Mutating a nanobody against a bacteriophage CI repressor

The target is the bacteriophage CI repressor from the Pseudomonas putida group.

Target sequence: MSSVFFASVLLRLKQLTGSNTDVQLARALNVSPQTLSSWKVRASVPYSLCVELARQNACSLDWLLLGEGTLANQPDAQSDWESAALDDLRSLSLADRQAALLFIKDKQRIQELERKLDRLASRVADTLPG

Starting nanobody, numbered sequentially rather than by an antibody scheme: QVQLQESGGGLVQPGGSLRLSCAASGSISRFQLMGWYRQPPGKQREWVATIFNNNRTNYADSVKGRFAISRDNAKNTVYLQMNDLKPEDTAVYYCNALRGFEVSWGQGTQVTVSS

Co-folded model of the target and the binder:
């Protein structure tokens, strides 16, 4: 648990700061590479730094430590509708949920077929007048 | 256990463009982040770009301004639009996804940039 837990936290820290290497991460976190190396050797999550980063980046500790929820600051309307849709699905009975998911799948198939037909229609139109 | 499959790789001339796709076997809306990595010939795998579940993005300095990561939750697919390609972009490109403590990797797609 602790080594897998630490590895996931480290990955999220690197991705959040845009760091490719441990040296880049240490610089982004304003710590020495020796400090970061010590964390890695002990699989020791720097919780006080995680709290500070969560506060600075307006992300939740659940996201950073546990990989749960959405990265904070939710002005994105697309993210809002996704959360609402998930809540709606969770509120349904199992049977109704399965029926709703099949309906969504059918709509996706129809949209893909329509897109393919539009591409074929364009190719036919391109060949007619020369 | 989500499976990831990359596509869209190929041979392209310098200055050209490619769009990579990473199709997931399940819903991608539950991943807290998805990203692209690449492994150049004879080198270690390196990070390229990440998209978070709030749609914020981050890029490696070497690709910033040329590459764009995006996602389509309806199609369970993450994309990497690669513009102004250079010979040093030649690599096998891998997508990954992180949910909780689990990392999933694709098998990779070859991108070759040469005249």
């Amino acid at each position: 648990m602790s080594s897998v837990f630490f590895a996931s936290v480290l990955l999220r820290l690197k991705q959040l700061t845009g760091s490719n290497t441990d040296v880049q991460l240490a610089r982004a976190l304003n710590v020495s590479p020796q400090t970061l190396s010590s964390w890695k050797v002990r699989a020791s999550v720097p919780y006080s730094l995680c709290v500070e980063l969560a506060r600075q980046n307006a992300c939740s500790l659940d996201w950073l430590l546990l990989g749960e929820g959405t990265l904070a600051n939710q002005p994105d309307a697309q993210s809002d509708w996704e959360s609402a849709a998930l809540d709606d699905l969770r509120s349904l009975s199992l049977a109704d949920r399965q029926a709703a998911l099949l309906f969504i799948k059918d709509k996706q198939r129809i949209q893909e077929l329509e897109r393919k037909l539009d591409r074929l229609a364009s190719r036919v139109a391109d060949t007619l007048p020369g | 256990q989500v499976q990831l499959q990359e596509s869209g790789g190929g041979l392209v001339q310098p200055g050209g463009s490619l769009r990579l796709s990473c199709a997931a076997s399940g819903s991608i809306s539950r991943f807290q982040l998805m990203g692209w990595y690449r492994q150049p010939p004879g080198k270690q795998r390196e990070w390229v770009a990440t998209i978070f579940n709030n749609n914020r993005t981050n890029y490696a300095d070497s690709v910033k301004g040329r590459f764009a990561i995006s996602r389509d939750n309806a199609k369970n697919t993450v994309y990497l639009q690669m513009n102004d390609l250079k010979p040093e972009d030649t690599a096998v490109y891998y997508c990954n996804a992180l949910r909780g403590f689990e990392v999933s990797w694709g098998q990779g797609t070859q991108v070759t940039v040469s005249s």

All structures and binding effects described here are predicted by computation, and none has been measured in a laboratory.

Problem. What does L33→F, in CDR1, do to the starting binder's predicted affinity for the target?

Solution. It raises it. Leucine rests against target Q15 alone, whereas phenylalanine keeps that contact and also reaches L11, one turn away on the same helix. The larger ring probably covers more hydrophobic surface, outweighing a lost contact between binder F101 and target L66. This variant becomes the reference, the design on which further mutations are made and against which they are judged.

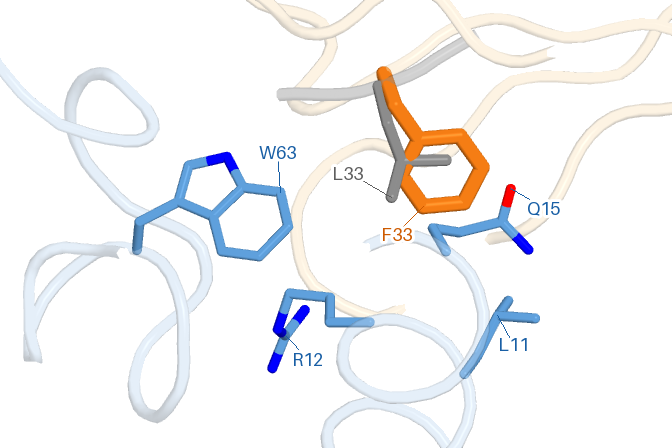
L33→F, with the old side chain in gray, the new one in orange, and target L11, R12, Q15 and W63 in blue. Here and below, any dashes link polar atoms that lie close in one sampled model; only those that persist from model to model count as bonds in the text.

Problem. Should I prioritize N58→W, in CDR2, when choosing which binders to make?

Solution. No, predicted binding falls sharply, and the reference stands. Binder N58 hydrogen-bonds to the backbone of target Q15, near the end of a helix. The tryptophan variant cannot be placed reliably on the target, so its contacts are unknown, but a bulky indole is unlikely to fit where a small amide approaches the main chain.

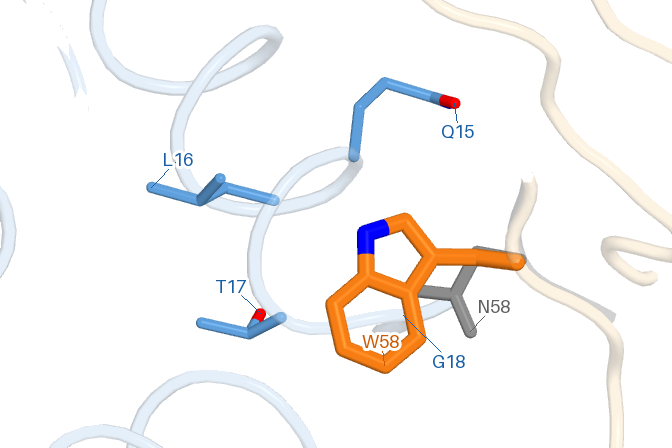
N58→W beside target Q15, L16, T17 and G18.

Problem. Would you kindly tell me whether the variant combining F33→Y in CDR1 with N54→D in CDR2 is expected to bind more tightly or more loosely than the reference?

Solution. Far more loosely, so the pair is dropped. In the reference, binder F33 lies against target L11 and Q15, while binder N54 touches target L71 and hydrogen-bonds to the backbone of A72. No trustworthy complex emerges for the variant. Burying either a new hydroxyl or a new charge could be costly, and this comparison cannot separate the two.

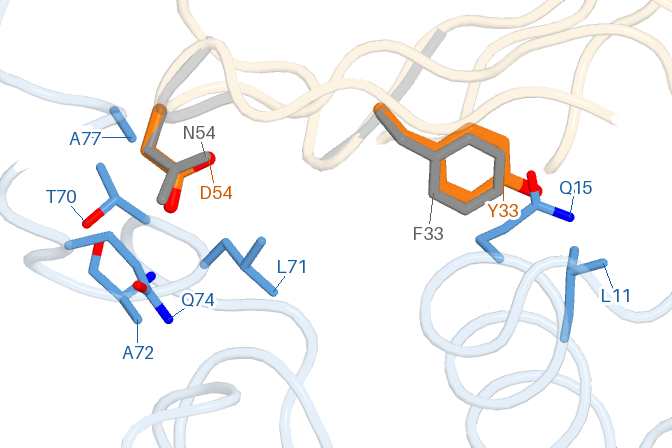
F33→Y and N54→D overlaid on the reference pose, near target L11, Q15, L71 and A72.

Problem. Evaluate how the framework mutation T50→Y affects this binder compared with the reference.

Solution. It is predicted to underperform badly, and T50 stays. The threonine both hydrogen-bonds to target Q15 and nestles against it. Tyrosine also has a hydroxyl, but holds it much farther out, on a ring that probably crowds Q15. The variant has no dependable bound structure in which to check this.

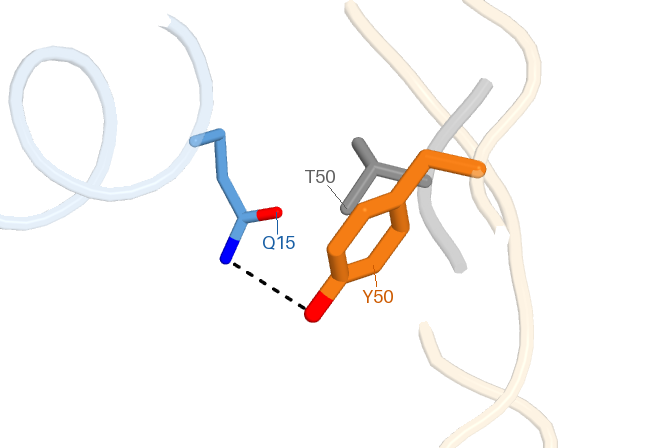
T50→Y next to target Q15.

Problem. Following F52→S, in CDR2, how does the binder compare with the reference?

Solution. Its modelled binding is much worse, so F52 is kept. The ring sits among target Q15, L16, W63 and L71, bridging parts of the chain that are distant in sequence. With serine, the binder's position becomes uncertain, plausibly because a small polar group leaves this largely hydrophobic patch unfilled.

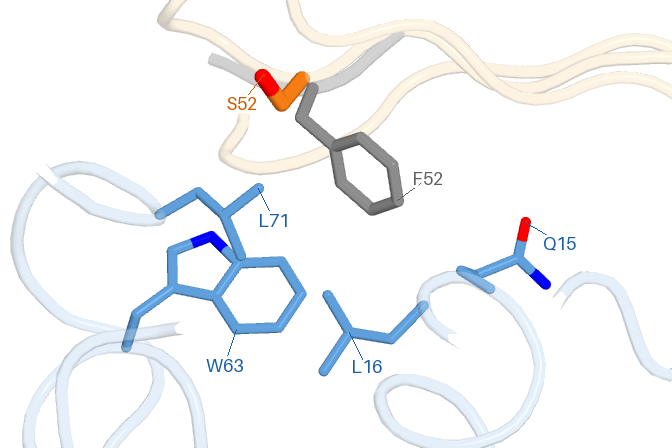
F52→S overlaid on the reference pose, among target Q15, L16, W63 and L71.

Problem. Answer with up, down, or flat: how does N58→F, in CDR2, affect predicted binding?

Solution. Down, steeply, and the reference is unchanged. Phenylalanine cannot replace the hydrogen bond from asparagine to the backbone of target Q15, and no convincing binding mode is found. As with tryptophan, a large ring seems ill suited to this close polar contact.

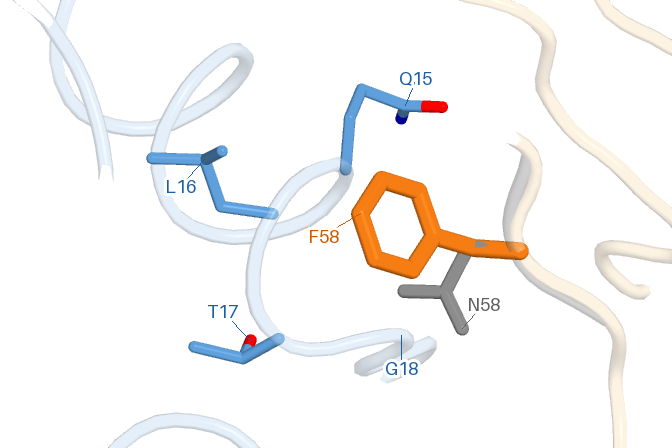
N58→F overlaid on the reference pose, by target Q15 through G18.

Problem. What does N58→S do to the binder's computed affinity?

Solution. It lowers it, though less drastically than the aromatic replacements. Serine loses the bond to the backbone of target Q15 and finds no lasting partner. Binder F52 also loses touch with target L16, although binder F101 regains target L66. Being small and polar is apparently insufficient without the reach of the amide, and N58 stays.

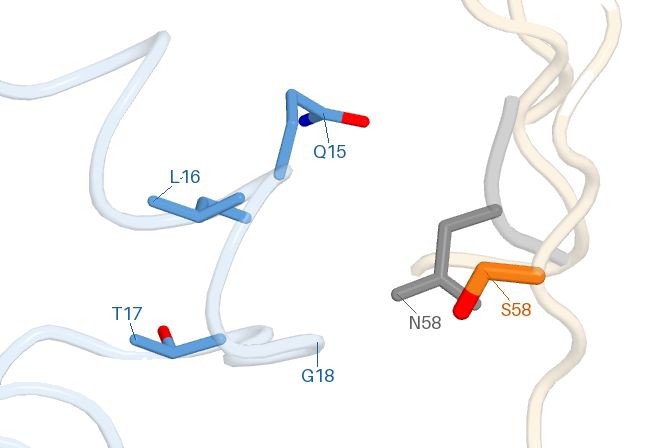
N58→S alongside target Q15, L16, T17 and G18.

Problem. Should I put N55→I, in CDR2, high on my list of binders to make?

Solution. No, expected binding drops greatly, and N55 is retained. This asparagine has no persistent contact with the target, yet the isoleucine variant cannot be positioned with any certainty. The contacts do not explain the result. One possibility is that the loop needs a backbone shape that asparagine adopts easily and a beta-branched residue resists.

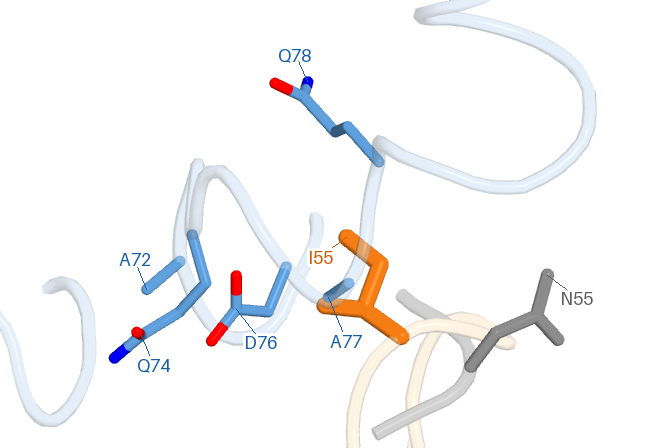
N55→I overlaid on the reference pose, with target A72, Q74, D76, A77 and Q78.

Problem. Could you please tell me whether the F101→Y variant, in CDR3, is predicted to bind more tightly or more loosely than the reference?

Solution. More tightly, and it becomes the new reference. Both rings lie against target V4, F5 and S8, so the local contacts do not account for the gain. Elsewhere, binder R56 acquires a hydrogen bond to the backbone of target N57, while binder L98 and G100 lose their hold on target R12. Tyrosine may suit a partly exposed site, preserving the ring's packing while offering a hydroxyl to water.

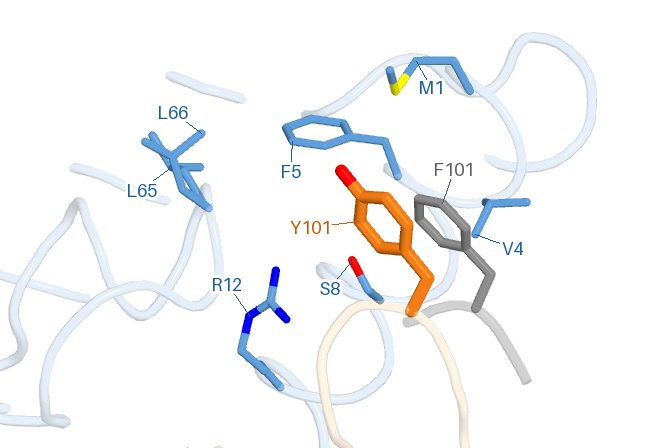
F101→Y with target residues including V4, F5, S8 and R12.

Problem. Evaluate Q32→N, in CDR1, against the reference.

Solution. It probably matches the reference in modelled binding, and Q32 is kept. The shorter amide preserves the hydrogen bonds to target R12, W63 and the backbone of G67, and now leans on R12 too. Binder L98 and G100 recover their contacts with target R12, while binder Y101 loses target S8. Either amide seems able to serve here.

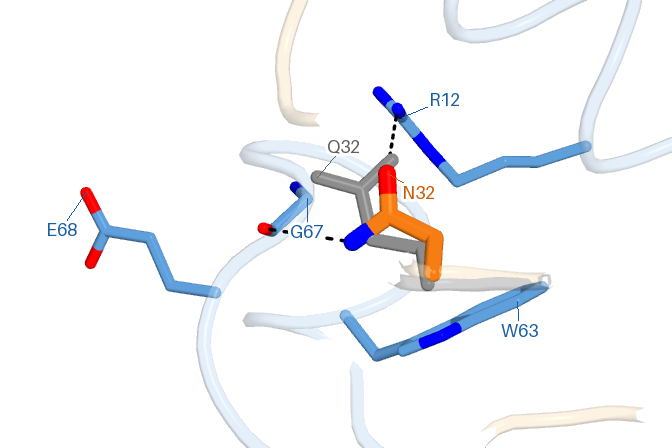
Q32→N near target R12, W63, G67 and E68, with the reference overlaid on the variant's pose.

Problem. Following F52→R and N53→R together, both in CDR2, how does the binder compare with the reference?

Solution. It is predicted to bind far worse, and neither mutation is kept. Binder F52 fills the patch around target L16, W63 and L71. Binder N53 touches target T70 and hydrogen-bonds to W63 and the backbones of G69 and L71. The variant yields no credible complex. Two long, charged side chains probably disrupt this close fit, though their separate effects are unknown.

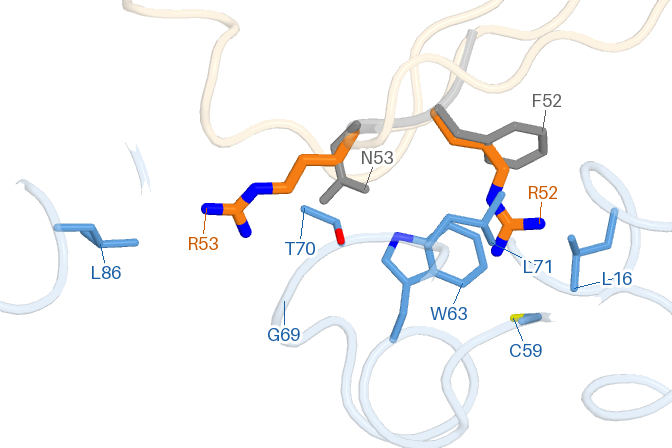
F52→R and N53→R overlaid on the reference pose, near target L16, W63, G69, T70 and L71.

Problem. Up, down, or flat: how does Y101→L, in CDR3, affect computed binding?

Solution. Down, so Y101 stays. Leucine still meets target V4 and F5 but misses S8, and renewed contacts from binder L98 and G100 to target R12 do not compensate. The Q32→N variant loses the same S8 contact without penalty, so the likelier cause is that a flat ring covers this helix face better than a branched chain.

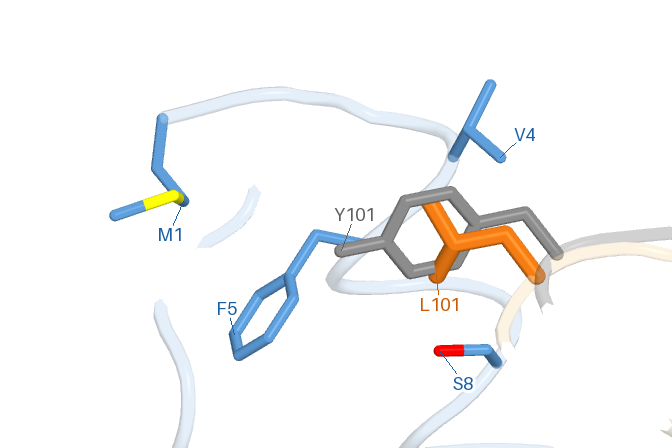
Y101→L beside target M1, V4, F5 and S8.

Problem. What does N54→F, in CDR2, do to the binder's expected affinity?

Solution. It lowers it severely, and the reference holds. Binder N54 rests against target L71, but with phenylalanine the binder finds no well-defined position. Although leucine is a natural hydrophobic partner, the ring may be too large here or may distort the asparagine-rich turn of CDR2.

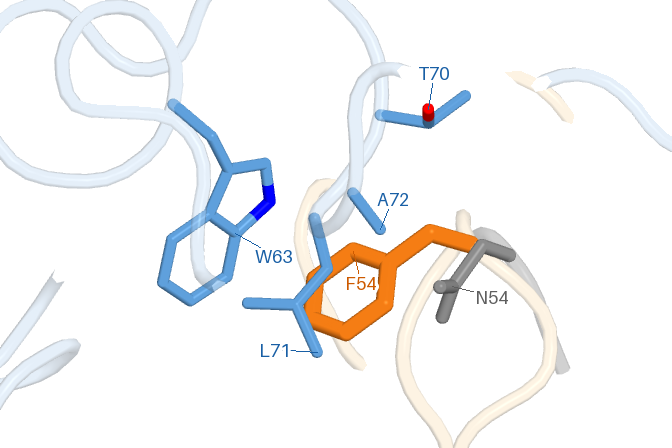
N54→F overlaid on the reference pose, with target W63, T70, L71 and A72.

Problem. Should I prioritize the variant pairing N54→D in CDR2 with G100→K in CDR3?

Solution. Yes, predicted binding rises, and both mutations enter the reference. Binder D54 keeps the contact with target L71, adds A72 and hydrogen-bonds to its backbone. Where glycine only grazes target S8 and R12, K100 forms a salt bridge with target E68 and bonds to R12 through its own backbone. Binder R56 gains a bond to the backbone of target A58, and binder L98 returns to target R12. Binder Q32 switches a bond from the backbone of target G67 to that of W63, and binder Y101 loses target S8.

Either mutation could supply the gain. Because D54 is tolerated here, Y33 becomes the likelier cause of the earlier loss with F33→Y and N54→D.

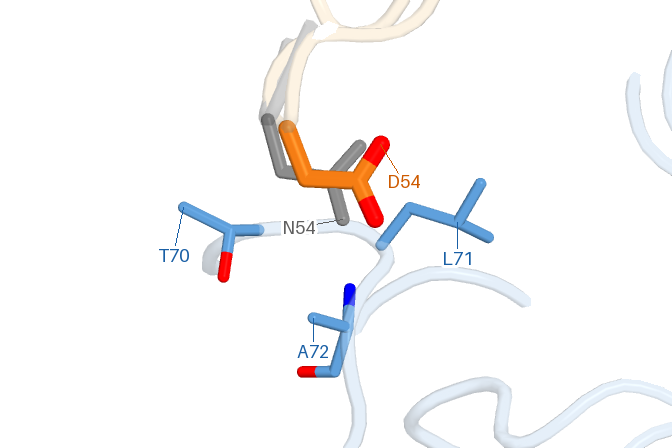
N54→D beside target T70, L71 and A72.

Problem. Would you be so kind as to say whether F33→M, in CDR1, is modelled to bind more tightly or more loosely than the reference?

Solution. More loosely, unfortunately, and F33 remains. Methionine keeps target L11 and Q15 and adds R12 and W63, while binder W47 and K100 gain packing against target Q15 and E68, respectively. The contacts therefore do not explain the decline. A flexible chain may touch more neighbours yet fill the space less snugly than a rigid ring.

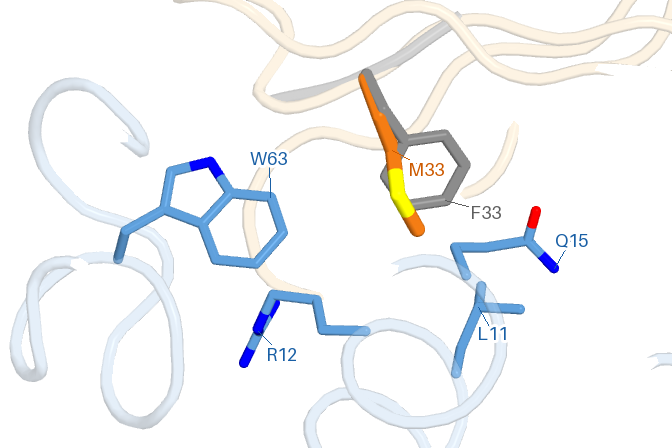
F33→M among target L11, R12, Q15 and W63, with the reference overlaid on the variant's pose.

Problem. Evaluate how F33→L in CDR1, together with D54→L in CDR2, affects this binder.

Solution. It is expected to fall far short of the reference, and both mutations are discarded. One removes the ring that meets target L11 and Q15, and the other removes the polar group bonded to the backbone of target A72. The resulting complex is too uncertain to interpret, and either loss could contribute.

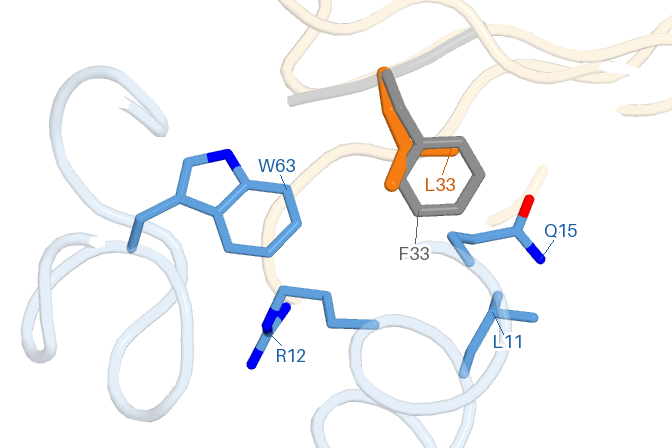
F33→L overlaid on the reference pose, near target L11, R12, Q15 and W63.

Problem. Following F33→L alone, how does the binder compare with the reference?

Solution. Its predicted binding is far worse, so F33 is kept. Leucine touches target Q15 and W63 but no longer reaches L11. Its binder neighbour Q32 loses both its packing and its hydrogen bond with target R12, and trades its bond to the backbone of W63 for one to G67. The ring thus appears to support the surrounding loop as well. This mutation could explain the preceding result by itself, leaving the effect of D54→L unresolved.

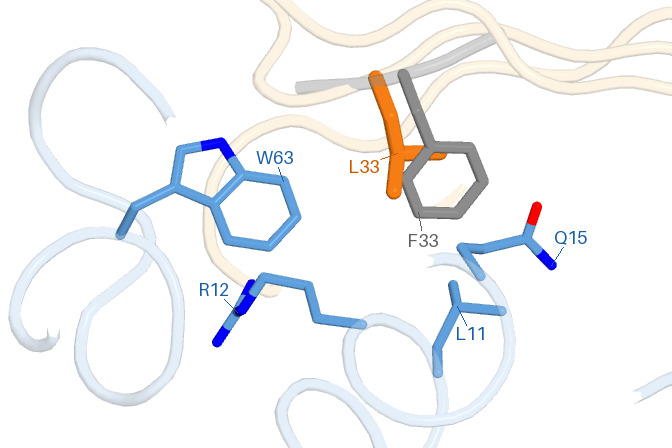
F33→L with target L11, R12, Q15 and W63.

The best design overall carries L33→F, N54→D, G100→K and F101→Y. Its interface is modelled with confidence, and it is predicted to bind far better than the starting nanobody.

Final sequence: QVQLQESGGGLVQPGGSLRLSCAASGSISRFQFMGWYRQPPGKQREWVATIFNDNRTNYADSVKGRFAISRDNAKNTVYLQMNDLKPEDTAVYYCNALRKYEVSWGQGTQVTVSS

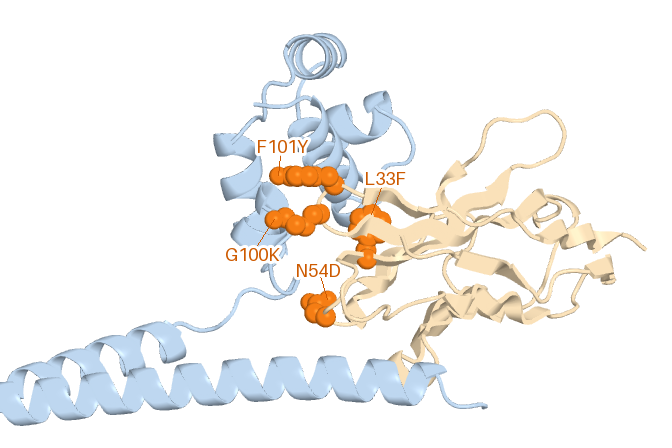
The final complex, with the target in pale blue, the binder in pale orange, and side chains that differ from the start as orange spheres.

Against this target, the predictions favor aromatic rings at three binder positions: phenylalanine at 33 against target L11 and Q15, phenylalanine at 52 among target Q15, L16, W63 and L71, and tyrosine at 101 over target V4 and F5.

Around those rings they favor closely fitted polar groups. Target Q15 is the hub, hydrogen-bonded by binder Y37, W47 and T50, with binder N58 holding its backbone. An amide at binder position 32 engages target R12 and W63, while binder N53 bonds to the target loop at G69 and L71. Aspartate at 54 and lysine at 100 are favored as a pair, reaching target A72 and E68.

The predictions argue against large rings at binder positions 50, 54 and 58, serine at 52 or 58, paired arginines at 52 and 53, and the aliphatic replacements tried at 33 and 101. They also favor keeping N55 over isoleucine, even though it makes no lasting contact with the target.